# Tracing mutations in a minibinder against a 3'-5' exonuclease

The starting design was a helical minibinder of 78 residues, modelled against a 3'-5' exonuclease from Spongiibacteraceae. Every structure and binding effect described here is a computational prediction, not a measurement.

Target sequence: MQRFWFRRRADPRLVTLWRKPLTSDALLAVDLETSSLSSDDGDIVSAAWVAIDGQEVVLSSARHSVLRPNRSVGQSAQFHGIRDCDRGGGATLEQVMSSFLEAADGRRLLFHGGALDRDFLNSASRRLFNAPLLLPAIDTLELEKTKLTRHQDSLETGALRLATCRRRYGLPDYPAHHALNDAIATAELYLAIASRRG

Starting binder: MSKEEKILKKIEKAIKKLGMDLGVVEKIADIVDGNDVNGVFKEHKKQVKKVKKLKNKNIKAKDMLKELFFELYKAMIH

Backbone model:
Amino acid sequence: MQRFWFRRRADPRLVTLWRKPLTSDALLAVDLETSSLSSDDGDIVSAAWVAIDGQEVVLSSARHSVLRPNRSVGQSAQFHGIRDCDRGGGATLEQVMSSFLEAADGRRLLFHGGALDRDFLNSASRRLFNAPLLLPAIDTLELEKTKLTRHQDSLETGALRLATCRRRYGLPDYPAHHALNDAIATAELYLAIASRRG
Amino acid sequence: MSKEEKILKKIEKAIKKLGMDLGVVEKIADIVDGNDVNGVFKEHKKQVKKVKKLKNKNIKAKDMLKELFFELYKAMIH
Repeated sequence: MQRFWFRRRADPRLVTLWRKPLTSDALLAVDLETSSLSSDDGDIVSAAWVAIDGQEVVLSSARHSVLRPNRSVGQSAQFHGIRDCDRGGGATLEQVMSSFLEAADGRRLLFHGGALDRDFLNSASRRLFNAPLLLPAIDTLELEKTKLTRHQDSLETGALRLATCRRRYGLPDYPAHHALNDAIATAELYLAIASRRG
Repeated sequence: MSKEEKILKKIEKAIKKLGMDLGVVEKIADIVDGNDVNGVFKEHKKQVKKVKKLKNKNIKAKDMLKELFFELYKAMIH
């Protein structure tokens, strides 16, 4: 397990999560908006999550954070002074990632097409916690792909989009491209998949 | 024409402007046809590395190619 290599370097908050026993019925649905496909040249713009307990989306657990843009501050001395005065609007990456670890405590992560989100979360974790997250995750896009391709060779283009998957289970449309809406939509899709054979 | 197919045509144009091998367009099309979202993510990483090594100085085309992979990935998920 990769956790062994990092356990001496990783922040104790992350190591504590690694030691928590997990149940199949406690999850955290997560969605990010980012400025690019790669954490090497982009930032997390917003982050959202919502817990699942048993067969219920726990809406009181829902969080949405808009992050303060790191890149727009620049390295200019003049620019730095001006930007410090404007810092009232967004959360820092450290605040968001600390809250994320608290929310993820005892939970499996849940995504819809999570490769992008996991790249950005791992990049943030390496910077702040000295290790990638190394947390177990479930992906509704992959669950649905496996189900649909069990008896056929290919899928139509767009078949694995979140909204398209949701329609197959009779779930209503939500406005797209808002991290909190997408996190809730992912949580509801997971529960629908889990309640049906399909 | 699907959203993904429109984006792929734009990727082809950016690849031509950069003087890159057009064979990669066929590879990306196969990844899209297979609904292989992780494949788009991985191919983006490969192409970013290749773009960094190019002697071509067309920064706009390099940036456009990166943005088009992002659009393609988002189209496949949402």

The binder's third and fourth helices gathered F41, H44, F70 and Y73 around target L37. Y73 also hydrogen-bonded to the backbone of target G113, A115 and L116. Near the binder's C terminus, A75 and I77 made backbone hydrogen bonds to target R161 and L162, respectively. Binder G34 and N35 bonded to target K145, and binder E4 formed a salt bridge with target R161.

Each trial changed the baseline, meaning the best design up to that point. Target residues are always labelled as such, and all others belong to the binder.

## Trial 1: S2L and I77Y

S2L with I77Y made the design less likely to bind, by the model. Position 2 lost a faint contact with target T157. Y77 kept the backbone bond to target L162 and added a hydrogen bond to target D31, but left target G113, while N35 and Y73 lost bonds elsewhere. The larger ring may have disturbed the fit, although S2L could have contributed.

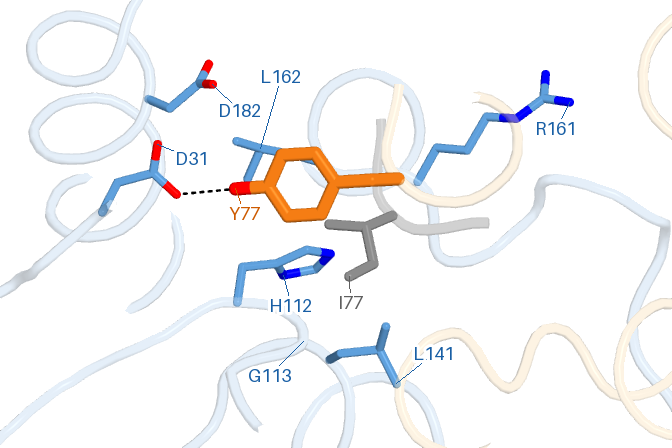
I77Y near target D31, H112 and L162, with the old side chain gray, the new one orange and target residues blue. These views use one predicted model apiece and draw its polar contacts as dashes; the text follows the consensus of the predictions, so the two can differ.

## Trial 2: F70T and I77D

The calculation was about neutral on F70T with I77D, and the baseline stayed. T70 only grazed target L37, where phenylalanine had covered target S35 through L37. D77 exchanged the isoleucine's contacts for a salt bridge with target R161, which E4 released. The binder also shifted, bringing D33 against target T157 and G158, so new contacts may have offset the losses.

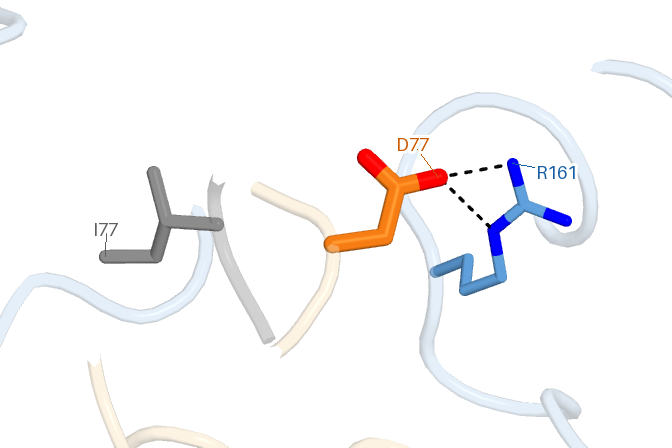
I77D beside target R161, with the old binder laid onto the new pose.

## Trial 3: D36G and F70I

D36G and F70I were strongly disfavored by the calculation. Glycine removed a marginal contact with target K145. I70 still reached target S36 and L37 but not target S35, and F41 lost touch with target L37. Poorer packing around that leucine, or a floppier binder loop, could account for the drop.

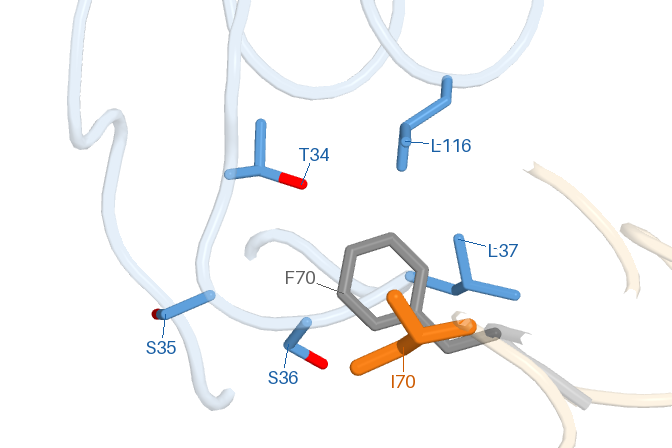
F70I with target T34 through L37 and L116.

## Trial 4: D36Q and V37M

With D36Q and V37M, the model made binding far less likely. Q36 remained at the fringe of target K145. M37 kept valine's contact with target L141 and extended to target L160, while N35 lost its backbone bond to target K145. These modest changes do not readily explain so large a decline.

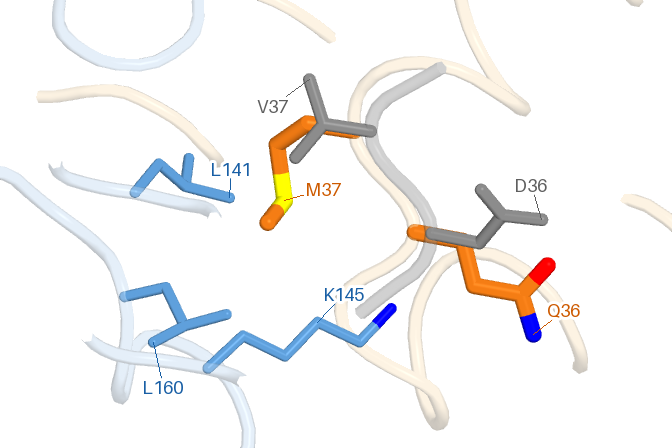
V37M and D36Q near target L141, K145 and L160.

## Trial 5: E4D and H78S

The calculation strongly disfavored E4D paired with H78S. The shorter D4 preserved both the contact with target T157 and the salt bridge. Serine, however, gave up histidine's packing against target H177 and D182, and G34 lost its bond to target K145. This suggests that the terminal ring mattered, though neither mutation was tested alone.

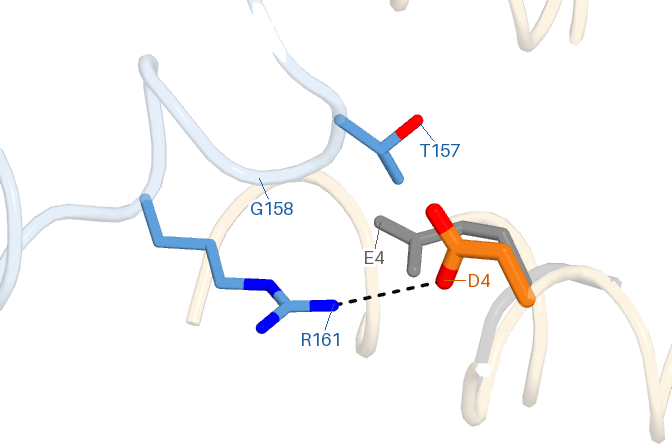
E4D alongside target T157, G158 and R161.

## Trial 6: N35S and F70Y

N35S and F70Y left the design much less likely to bind, by the model. Asparagine had hydrogen-bonded to target K145 and the backbone of target L155 and E156, whereas serine merely rested against target L155. Y70 gained a bond to the backbone of target T34, and K74 a salt bridge with target E33. Those gains may not have repaid the lost loop bonds.

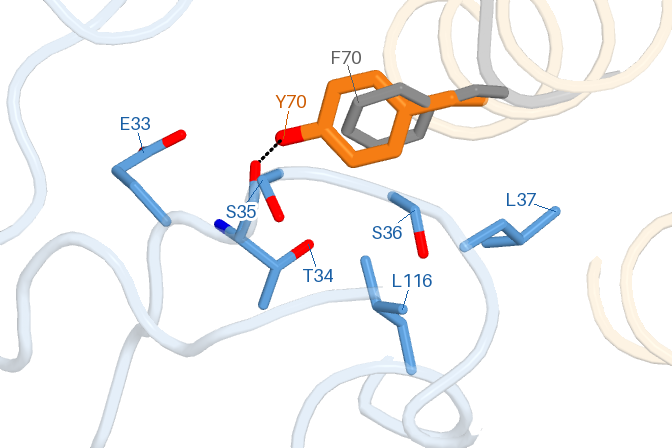
F70Y with target E33 through L37 and L116.

## Trial 7: F41H and H78N

The pair F41H and H78N was heavily disfavored in the calculation. H41 retained target L37 and D119 but lost target A115 and L116, nonpolar residues that probably suit phenylalanine better than a polar ring. N78 replaced histidine's packing with a hydrogen bond to target D182.

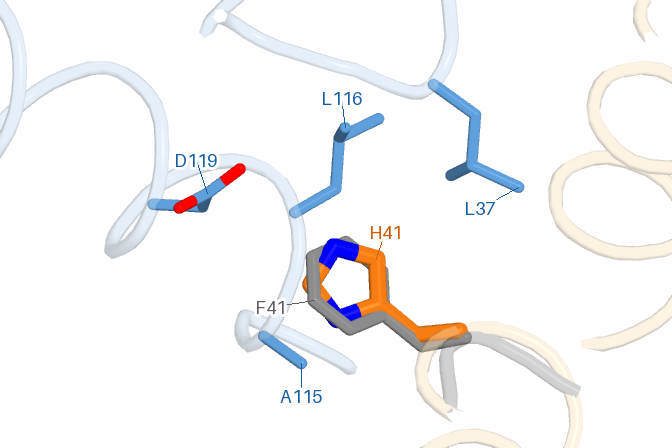
F41H among target L37, A115, L116 and D119.

## Trial 8: F41L and Y73Q

Modelled binding became far less likely with F41L and Y73Q. L41 kept contact with target L37 and L116 but no longer reached target A115 or D119. Q73 touched only target L37 and made none of tyrosine's hydrogen bonds. Removing both rings plausibly left this patch underfilled.

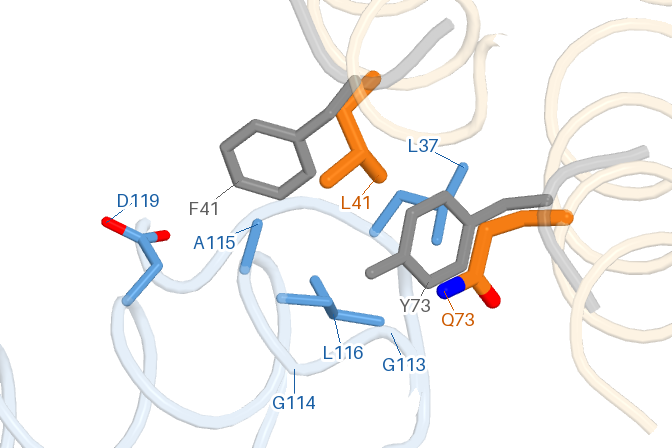
Y73Q and F41L near target L37, G113 through L116, and D119.

## Trial 9: E4T and Y73W

E4T together with Y73W was disfavored by the calculation. Neutral threonine could not keep the salt bridge to target R161. Tryptophan still lay against target L37 and L116, but tyrosine's bonds to the target backbone disappeared, as did those from G34 and N35 to target K145. Aromatic bulk alone may be insufficient at position 73.

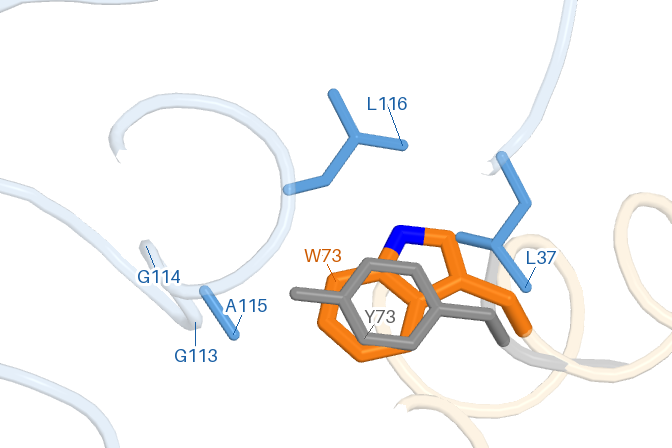
Y73W beside target L37 and G113 through L116.

## Trial 10: V37P and I77V

V37P with I77V made the design more likely to bind, by the model, and this variant replaced the starting design as the baseline. P37 kept the contact with target L141. V77 kept those with target H112 and G113, along with the backbone bond to target L162, while F70 gained target L116.

Proline often suits the start of a helix and may have steadied the third one. The contacts changed too little to establish a cause or to credit either mutation.

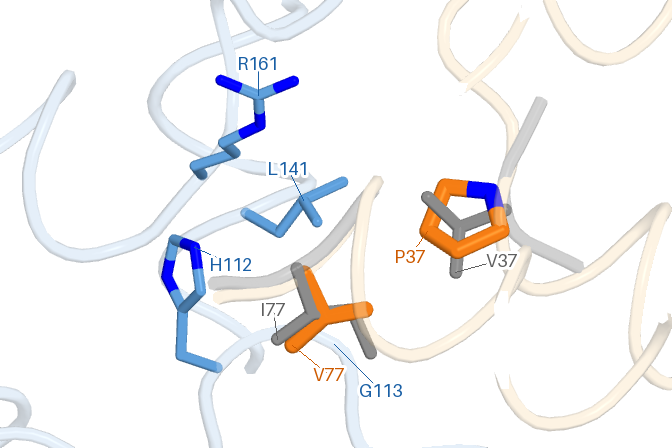
I77V and V37P with target H112, G113, L141 and R161.

## Trial 11: N38I and F70V

Adding N38I and F70V was strongly disfavored by the calculation. I38 only skimmed target A115, against which asparagine had packed. V70 lost target S35 and L116, and Y73 lost its bond to target A115. As with isoleucine earlier, a branched side chain at position 70 seemed unable to span the ring's surface in this pose.

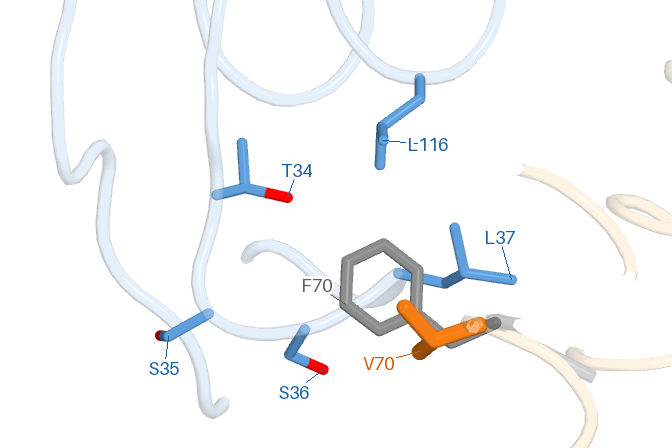
F70V near target T34 through L37 and L116.

## Trial 12: N38A and H78Y

N38A and H78Y were favored by the calculation, and both joined V37P and I77V in the baseline. Alanine loosened the contact with target A115. Y78 stayed against target D182 and added a hydrogen bond to target D31, while N35 gained one to the backbone of target G158.

Tyrosine's hydroxyl can donate a hydrogen bond to a carboxylate while its ring maintains packing. That is a plausible benefit, but it cannot be separated from N38A.

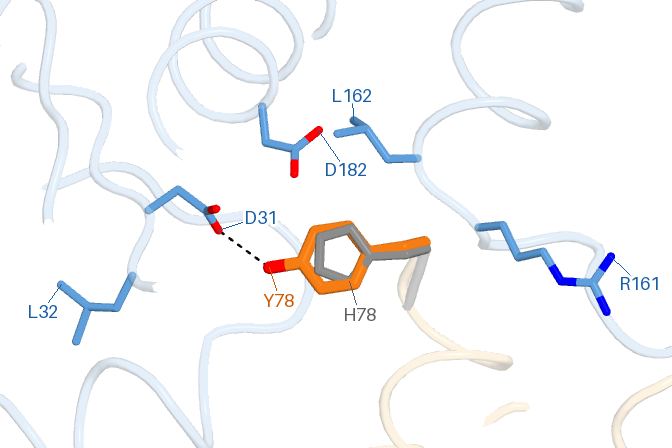
H78Y with target D31, L32, R161, L162 and D182.

## Trial 13: G23K and V48I

By the model, G23K plus V48I was far less likely to bind. Neither original residue had consistently touched the target, and the variant could not be placed reliably. Contacts therefore offer no explanation, though the larger side chains may have disturbed the binder's own fold.

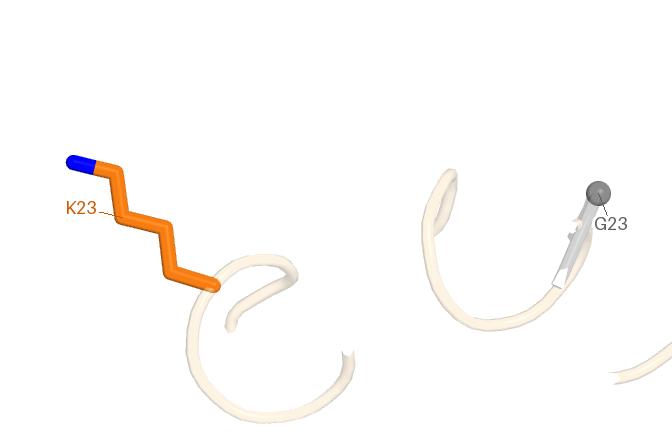
G23K with the variant laid onto the earlier design's pose and no target residue close enough to draw.

## Trial 14: F41V and F70R

The calculation disfavored F41V combined with F70R. Valine made only glancing contact with the patch that F41 had covered. R70 bonded to the backbone of target T34 but lost target S35 and L116, and Y73 lost its bonds to target A115 and L116. Thinning the aromatic cluster probably cost more than the new bond supplied.

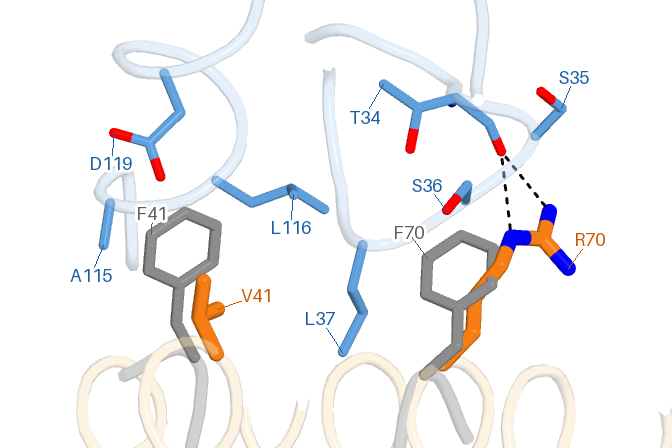
F70R and F41V near target T34 through L37, A115, L116 and D119.

## Trial 15: Y73M and M76R

Y73M and M76R made binding much less likely in the model. The variant's placement was too uncertain to assign contacts. Methionine lacks the ring and hydroxyl of Y73, and arginine introduced a charge where M76 had brushed target L141, L160 and the positively charged target R161. Either change could have been responsible.

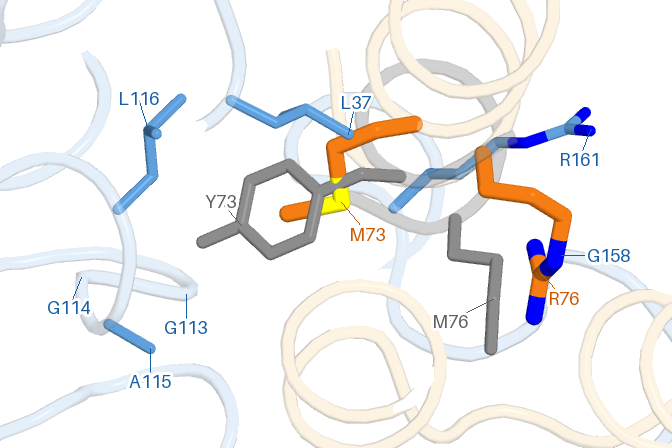
Y73M and M76R with target L37, G113 through L116, G158 and R161.

## The resulting design

The best design came from trial 12 and carried V37P, N38A, I77V and H78Y. The calculation favored it over the start, and its interface was predicted with confidence.

Final binder: MSKEEKILKKIEKAIKKLGMDLGVVEKIADIVDGNDPAGVFKEHKKQVKKVKKLKNKNIKAKDMLKELFFELYKAMVY

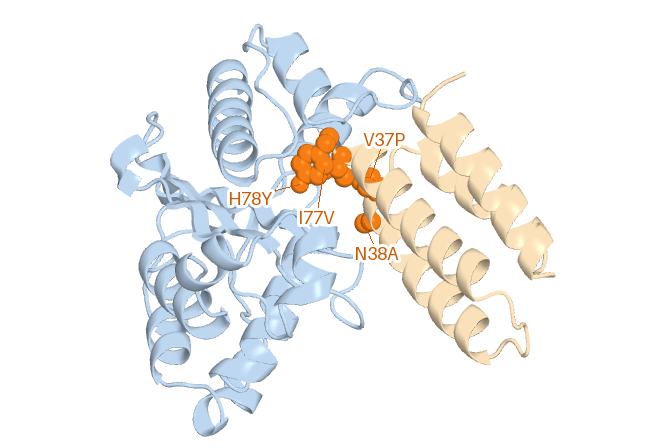
The whole final complex, with the target pale blue, the binder pale orange and side chains that differ from the start as orange spheres.

## What this target wants from a binder

The predictions favored an aromatic cluster around target L37 and L116: phenylalanines at binder positions 41 and 70, and a tyrosine at 73 that both packs and hydrogen-bonds to the target backbone. At the C terminus, they favored a compact valine at 77 beside target H112 and G113, and a tyrosine at 78 reaching target D31 and D182. Those choices came with proline at 37, against target L141, and alanine at 38. The preferred design also retained asparagine at 35 for bonding to the target's loop backbone, and glutamate at 4 opposite target R161.

The predictions argued against smaller or more polar residues at 41, replacing Y73, or shortening the side chains at 35 and 78. Replacing F70 broke even only alongside I77D, in a shifted pose. Because mutations came in pairs, each of these preferences is an inference. Overall, the calculation favored adding polar contacts only where the main packing was preserved.